The target is an XRE family transcriptional regulator from Hymenobacter.

Target sequence: MTVSYADTLLYAQGRLKMLGNGELKPFCEAHQLTYTNVVNLKNGKLKRDEPRLVQRVLASLGIPAQLLRFPLTGKTTWFVLPDAQALASFQTQLTFLTAPKL

Starting binder sequence: GKIEIDIDLDNLPPVLKEHKEEIEKKLEENGLVLPVFEDLLKNGNYIVTEYLIILLPDGKVRIIKETSEKEIKDEQ

Predicted starting complex, target first:
């Protein structure tokens, strides 16, 4: 069960934006993440795809996903979820996280 | 160790089978040879599996599988 890099990036950004003010730095420290990289991920400032960073952020959010990487021409990366329930939950949360706000 | 098998495209491992059309397209684009990687996080390291996929003249694919462990520090 796989999800695209683009959808997974949106999911991670949405979850990180739900952290309160001042909570991102302690989150990074608790999970041994580089703060400036996670800030850039959250704010859409990464200059290239960073699938391993996204993978580590997901794992820190409680979603252990494998990467499936196609490295040659037209590089693509997919995230592998363990089962159909994990995929359905991911899609439901992604819809909530990306819904337009009034 | 490397593990080598020859299979029909319809018999790909399930995660690769989800992407059969992408695999077929990229085999054409890359001269009938395609590497694909799986990364698993385990205890601060990556366990990396390479699938080297080769399209054979009879329409089967040869898959050469190799697993190795990488430290995360190269990604920090």
């Amino acid at each position: 069960m796989t999800v695209s890099y683009a959808d997974t990036l949106l999911y991670a950004q949405g979850r990180l934006k739900m952290l309160g003010n001042g909570e991102l730095k302690p989150f990074c420290e608790a999970h041994q993440l580089t703060y400036t990289n996670v800030v850039n991920l959250k704010n859409g400032k990464l200059k290239r795809d960073e699938p391993r960073l996204v993978q580590r952020v997901l794992a820190s959010l409680g979603i252990p996903a494998q990467l499936l990487r196609f490295p040659l021409t037209g590089k693509t990366t997919w995230f592998v979820l363990p089962d159909a329930q994990a995929l359905a939950s991911f899609q439901t949360q992604l819809t909530f996280l990306t819904a337009p706000k009034l | 160790g490397k593990i080598e098998i020859d299979i029909d495209l319809d018999n790909l491992p399930p995660v690769l089978k989800e992407h059969k059309e992408e695999i077929e397209k990229k085999l054409e684009e890359n001269g009938l040879v395609l590497p694909v990687f799986e990364d698993l996080l385990k205890n601060g390291n990556y366990i990396v599996t390479e699938y080297l996929i080769i399209l054979l003249p009879d329409g089967k694919v040869r898959i050469i599988k190799e697993t190795s462990e990488k430290e995360i520090k190269d990604e920090q």

Every structure and binding effect here is a computed prediction, at best a reasonable guess, and none has been measured.

## Mutant 1: Glu22Val and Gln76Met

Glu22, in the binder's first helix, rests on target Phe70 and hydrogen-bonds to Thr76 and Trp78, while the binder's terminal Gln76 has no lasting contact. Is the predicted effect of Glu22Val with Gln76Met enhancing, neutral or detrimental?

Strongly detrimental, so the starting design remains the current lead. Met76 reaches target Asn37 and Glu50, but Val22 holds nothing steadily, and binder Lys26 leaves Phe70 and Gly74. A loosened helix may be responsible, though neither substitution is tested alone.

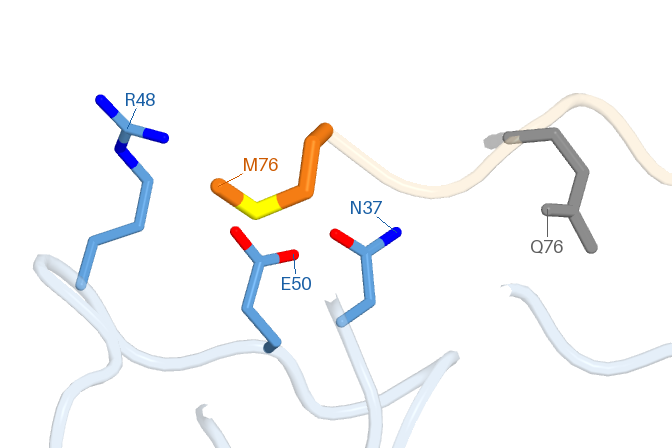
Gln76Met near target Asn37, Arg48 and Glu50, with the old binder laid onto the new pose, the old side chain gray, the new one orange and target residues blue. Each close-up shows one of several predicted models, with close polar atoms joined by dashes; the description keeps to bonds found in a majority of the models.

## Mutant 2: Ile72Asp and Glu75Gly

In the binder's tail, Ile72 lies against target Arg56 and Glu75 against Arg52. Would we regret ordering Ile72Asp with Glu75Gly?

No, predicted binding improves, and both enter the current lead. Asp72 forms salt bridges with both arginines, a plausible source of the pair's gain, while Gly75 only grazes target Asn37. The binder's second strand also appears to slip by one residue: Val36 replaces Phe37 in pairing with the backbone of target Arg69.

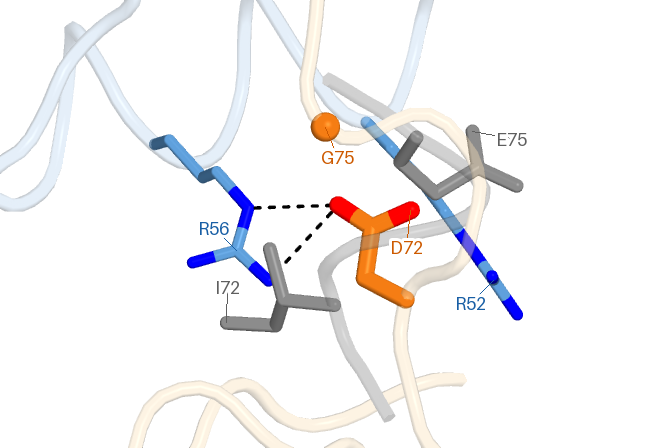
Ile72Asp and Glu75Gly beside target Arg52 and Arg56, with the old binder laid onto the new pose.

## Mutant 3: Leu32Asn and Phe37Ala

On that strand, Leu32 touches target Leu72, and Phe37 now covers target Gln66 and Leu68. What happens to predicted binding with Leu32Asn and Phe37Ala?

It goes down. Asn32 finds no stable partner, and Ala37 pairs with the backbone of target Arg69, suggesting a return to the starting alignment. Both substitutions remove hydrophobic surface that may hold the strand in place.

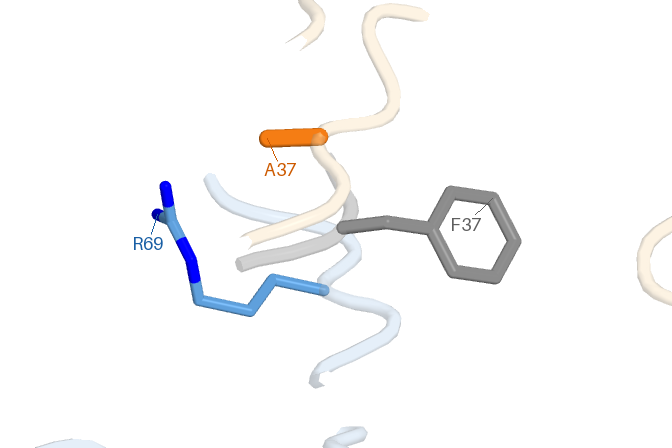
Phe37Ala beside target Arg69, with the old binder laid onto the new pose.

## Mutant 4: Val33Ile and Leu34Ser

Binder Val33 sits against target Phe70, and Leu34 against Pro71 and Leu72. Should we expect Val33Ile with Leu34Ser to raise or reduce affinity?

We should expect a large reduction. Ile33 moves to Pro71 and Leu72, Ser34 scarcely reaches Pro71, and binder Glu22 and Lys26 come off Phe70. A small polar serine probably suits this greasy loop poorly, but isoleucine may share the blame.

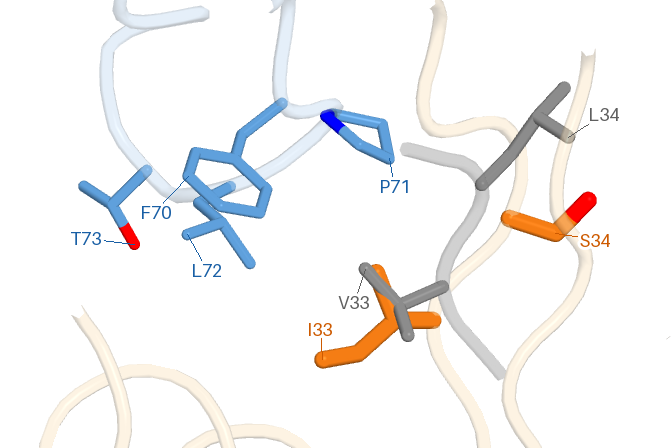
Val33Ile and Leu34Ser among target Phe70, Pro71, Leu72 and Thr73.

## Mutant 5: Val36Leu

Binder Val36 pairs backbones with target Arg69 and touches Pro71. Does Val36Leu gain or lose affinity relative to the current lead?

It is predicted to lose a great deal. Leu36 gives up the pairing and lies on target Leu68 and Phe70, as position 36 did at the start. Valine's branched, hydrophobic side chain may help fix the strand's alignment.

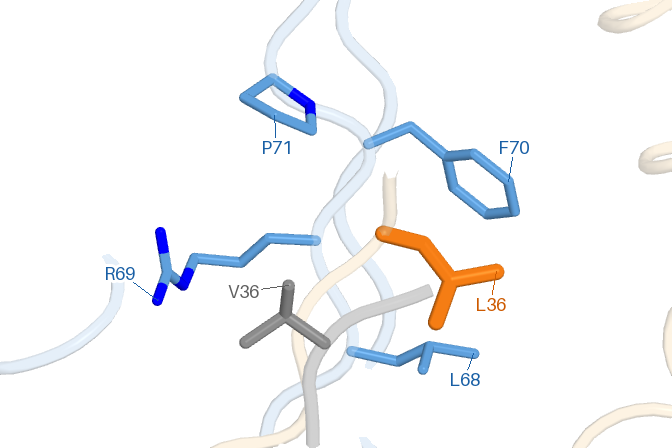
Val36Leu beside target Leu68, Arg69, Phe70 and Pro71.

## Mutant 6: Pro35Leu

Pro35, in the same binder strand, contacts target Phe70. How would you classify Pro35Leu: enhancing, neutral or detrimental?

Enhancing, by prediction, and it joins the current lead. Leu35 spans both Leu68 and Phe70 of the target. It probably covers this hydrophobic patch better, and leucine generally fits a strand more easily than proline.

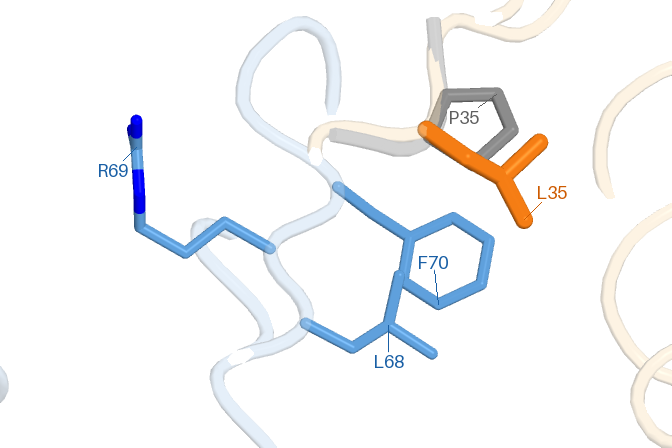
Pro35Leu beside target Leu68, Arg69 and Phe70.

## Mutant 7: Tyr46Ala

Tyr46, on the binder's third strand, lies against target Arg52 and Arg56 and hydrogen-bonds to the latter. Is Tyr46Ala an order we would regret?

Probably, as modelled binding worsens. Ala46 hardly meets Arg52, the binder's Gly44 hydrogen bond and Asp72 packing with Arg56 disappear, and binder Lys70 ends up near the like-charged Arg52 and Arg69. The tyrosine seems to organize this positive patch.

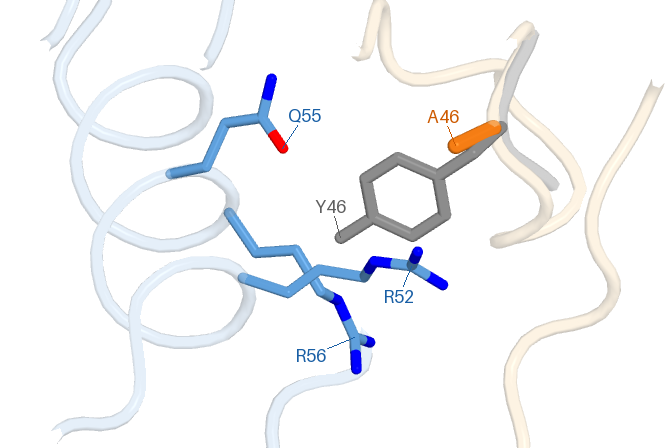
Tyr46Ala facing target Arg52, Gln55 and Arg56.

## Mutant 8: Leu40Trp

Leu40, on the binder's second strand, leans on target Arg56. Where does binding go with Leu40Trp?

It likely falls. Trp40 gains no partner beyond Arg56, and binder Gly44 loses its backbone hydrogen bond to that arginine. The bulky ring may be awkward against the target helix.

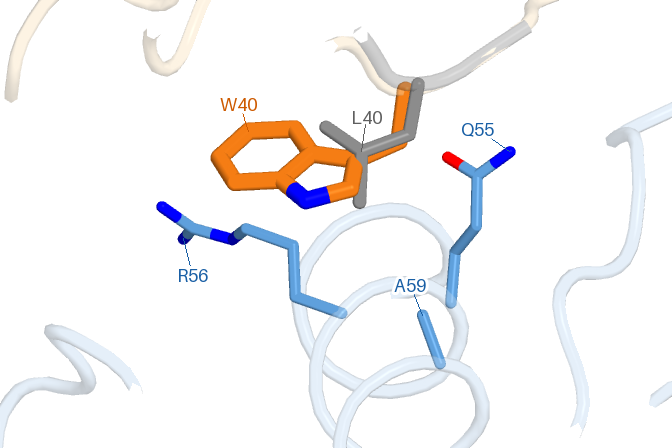
Leu40Trp beside target Gln55, Arg56 and Ala59.

## Mutant 9: Glu18Gln

Glu18, in the binder's first helix, hydrogen-bonds to the backbone of target Met1. Is Glu18Gln expected to strengthen or weaken binding?

It is expected to do neither, and the current lead keeps Glu18. Gln18 makes the same hydrogen bond, so the charge appears dispensable.

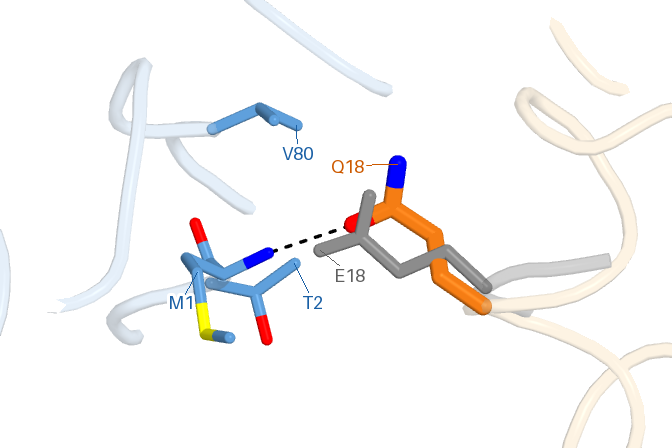
Glu18Gln near target Met1, Thr2 and Val80.

## Mutant 10: Val33Ile and Phe37Leu

Binder Val33 touches target Phe70, and Phe37 touches Gln66 and Leu68. Does Val33Ile with Phe37Leu gain or lose affinity?

It loses heavily in the prediction. Ile33 keeps Phe70 and Leu37 keeps Leu68, but the Gln66 contact goes, and binder Lys26 comes off Phe70. Such modest changes hardly explain the size of the drop. Both mutants carrying Val33Ile fare badly, which makes it a suspect without isolating it.

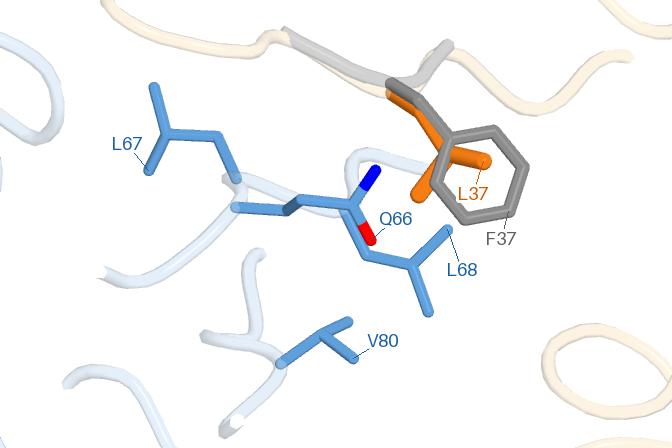
Phe37Leu among target Gln66, Leu67, Leu68 and Val80.

## Mutant 11: Glu38Val

Binder Glu38 forms salt bridges with target Arg52 and Arg69, makes a backbone hydrogen bond to Gln55, and both pairs with and rests on Leu67. Would you call Glu38Val enhancing, neutral or detrimental?

Its predicted effect is severely detrimental. No reliable bound arrangement emerges, so its contacts are unknown. Valine may simply be too short and nonpolar to engage the arginines.

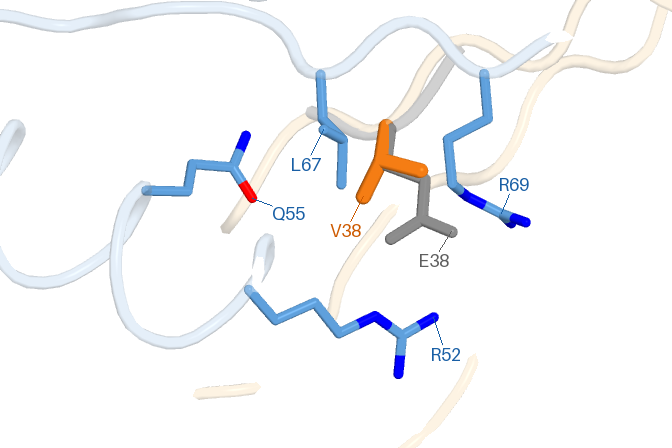
Glu38Val laid onto the earlier design's pose, near target Arg52, Gln55, Leu67 and Arg69.

## Mutant 12: Leu40Phe

Binder Leu40 has target Arg56 as its partner. Would we be sorry to have ordered Leu40Phe?

Probably, since predicted binding weakens. Phe40 keeps Arg56 and adds Gln55, so the contacts do not explain the loss. Together with the tryptophan result, it suggests that rigid rings fit poorly here.

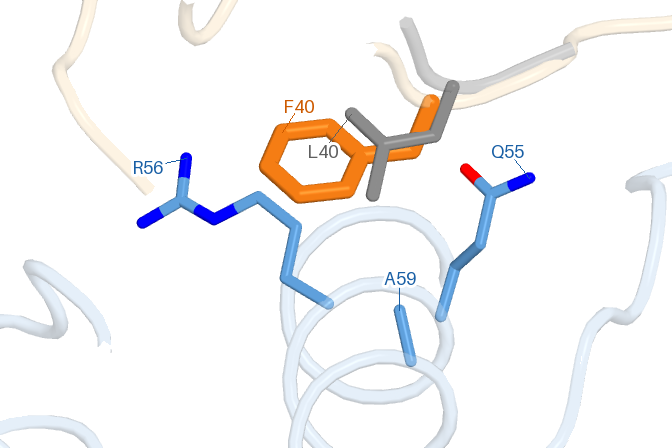
Leu40Phe beside target Gln55, Arg56 and Ala59.

## Mutant 13: Glu38Tyr and Leu40Met

Binder Glu38 bridges target Arg52 and Arg69, with Leu40 nearby on Arg56. What becomes of binding with Glu38Tyr and Leu40Met?

It likely stays put, and neither is carried forward. Tyr38 keeps the backbone hydrogen bonds and lies against Arg52, Leu67 and Arg69, while Met40 spreads over Gln55, Arg56 and Ala59. The binder's Gly44 hydrogen bond to Arg56 is among the contacts lost. An aromatic ring against arginines may stand in for salt bridges, or methionine may offset a loss.

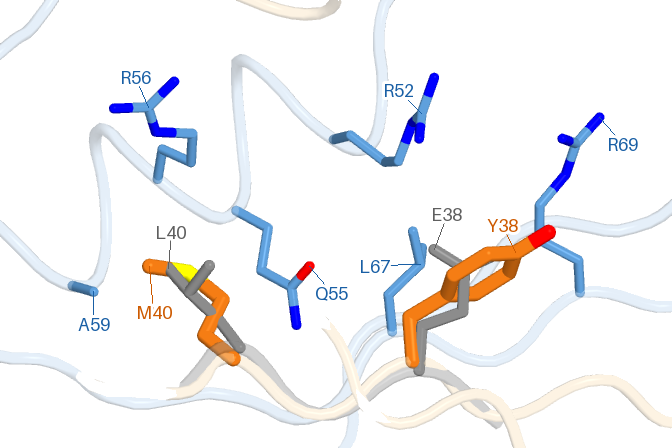
Glu38Tyr and Leu40Met among target Arg52, Gln55, Arg56, Ala59, Leu67 and Arg69.

## Mutant 14: Lys26Arg

Lys26, in the binder's first helix, rests on target Phe70 and hydrogen-bonds to Thr73, including its backbone. Is Lys26Arg expected to enhance or reduce affinity?

It is expected to enhance it, and Arg26 enters the current lead. The arginine stays on Phe70 and hydrogen-bonds to target Thr76 and the backbones of Thr73 and Gly74. Its broad guanidinium group probably grips this loop better than lysine's amine.

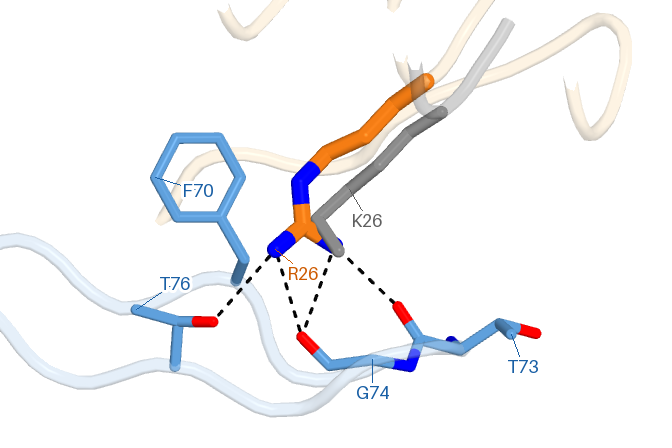
Lys26Arg beside target Phe70, Thr73, Gly74 and Thr76.

## Mutant 15: His19Trp and Glu38Arg

His19, in the binder's first helix, touches target Leu68, and Glu38 sits between target Arg52 and Arg69. Is affinity gained or lost with His19Trp and Glu38Arg?

Much is lost in the prediction, and the binder shifts on the target. Trp19 reaches Thr2, Leu68, Phe70 and Trp78, but Arg38 brings positive charge beside both arginines, and binder Tyr46 loses its hydrogen bonds to Arg52 and Arg56. Repulsion is the likely cause, although Trp19 cannot be judged separately.

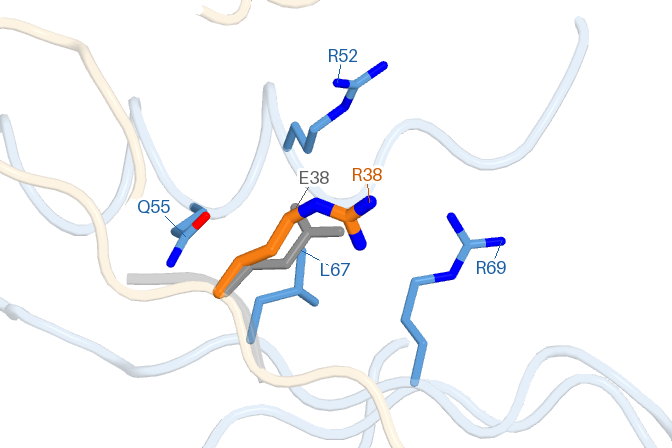
Glu38Arg near target Arg52, Gln55, Leu67 and Arg69.

## Mutant 16: Glu22Leu

Binder Glu22 now lies against target Phe70 and Trp78. Is Glu22Leu enhancing, neutral or detrimental?

Detrimental, as modelled. Leu22 retains only Phe70, and binder Arg26 slips off that ring. As the earlier valine hinted, this position may need glutamate's reach and polar tip, despite the aromatic surroundings.

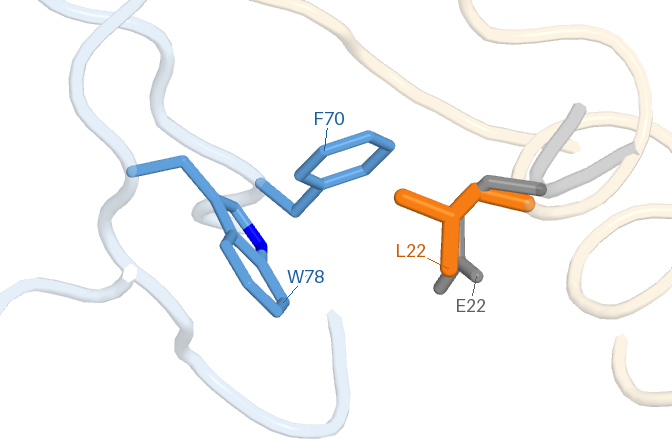
Glu22Leu beside target Phe70 and Trp78.

## Mutant 17: Phe37Leu and Leu40Phe

Binder Phe37 covers target Gln66 and Leu68, and Leu40 meets Arg56. Would ordering Phe37Leu with Leu40Phe be cause for regret?

Probably, for computed binding declines. Leu37 keeps both partners and Phe40 adds Gln55 and Ala59, but binder Gly44 and Tyr46 lose hydrogen bonds to Arg56, and Asp72 loses its salt bridge to Arg52. Leu40Phe is unfavorable alone, so it could account for the decline.

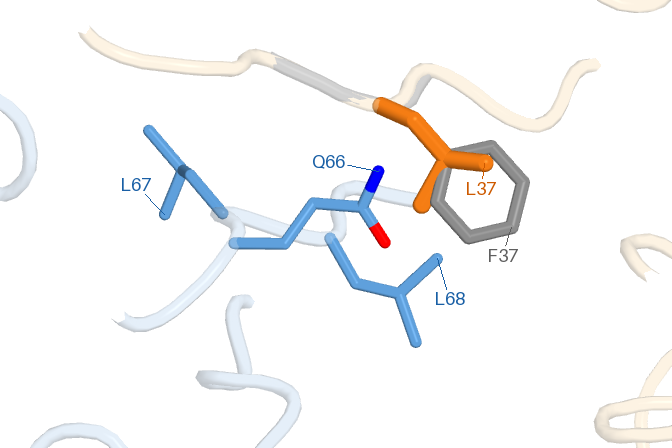
Phe37Leu beside target Gln66, Leu67 and Leu68.

## Mutant 18: Val36Thr

Binder Val36 pairs backbones with target Arg69 and nestles against both that residue and Pro71. What does Val36Thr do to binding?

It likely lowers it. Thr36 preserves the pairing but loses the packing. Threonine has valine's shape with a hydroxyl in place of a methyl, so, taken with the leucine result, both shape and hydrophobicity appear to matter.

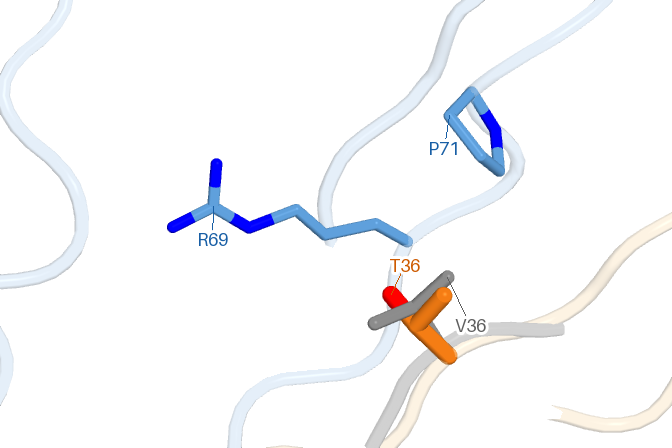
Val36Thr beside target Arg69 and Pro71.

## What the target wants

The best design is mutant 14, which combines Lys26Arg, Pro35Leu, Ile72Asp and Glu75Gly. It is predicted to bind far better than the starting design, with a confidently modelled interface.

Final binder sequence: GKIEIDIDLDNLPPVLKEHKEEIEKRLEENGLVLLVFEDLLKNGNYIVTEYLIILLPDGKVRIIKETSEKEDKDGQ

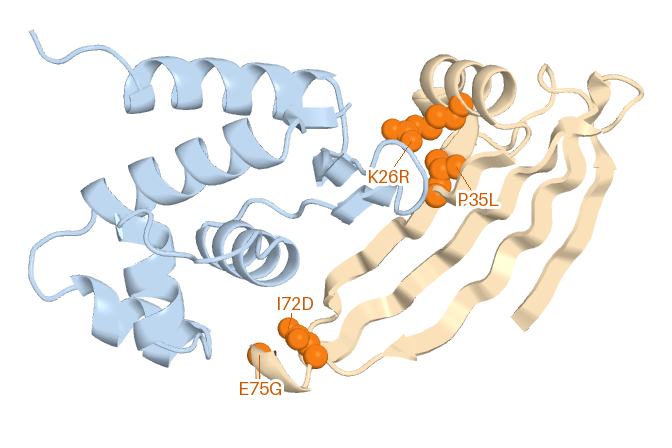
The whole final complex, with the target pale blue, the binder pale orange and side chains that differ from the start shown as orange spheres.

The predictions favor a binder strand paired with target Leu67 and Arg69 through Glu38 and Val36, with valine preferred to leucine or threonine at 36. Around it they favor hydrophobic side chains, binder Val33, Leu34, Leu35 and Phe37, over target Leu68, Phe70, Pro71 and Leu72. On the binder helix, Arg26 suits the loop beyond target Phe70, glutamate is preferred at 22, and glutamate or glutamine serves at 18.

Facing target Arg52, Arg56 and Arg69, the predictions favor acidic binder residues at 38 and 72, tyrosine at 46 and leucine at 40, with Tyr38 and Met40 tolerated as a pair. They disfavor aromatic rings at 40, alanine at 46, valine at 38 and, judging from paired substitutions, positive charge at 38 or small and polar replacements for the strand's hydrophobic residues.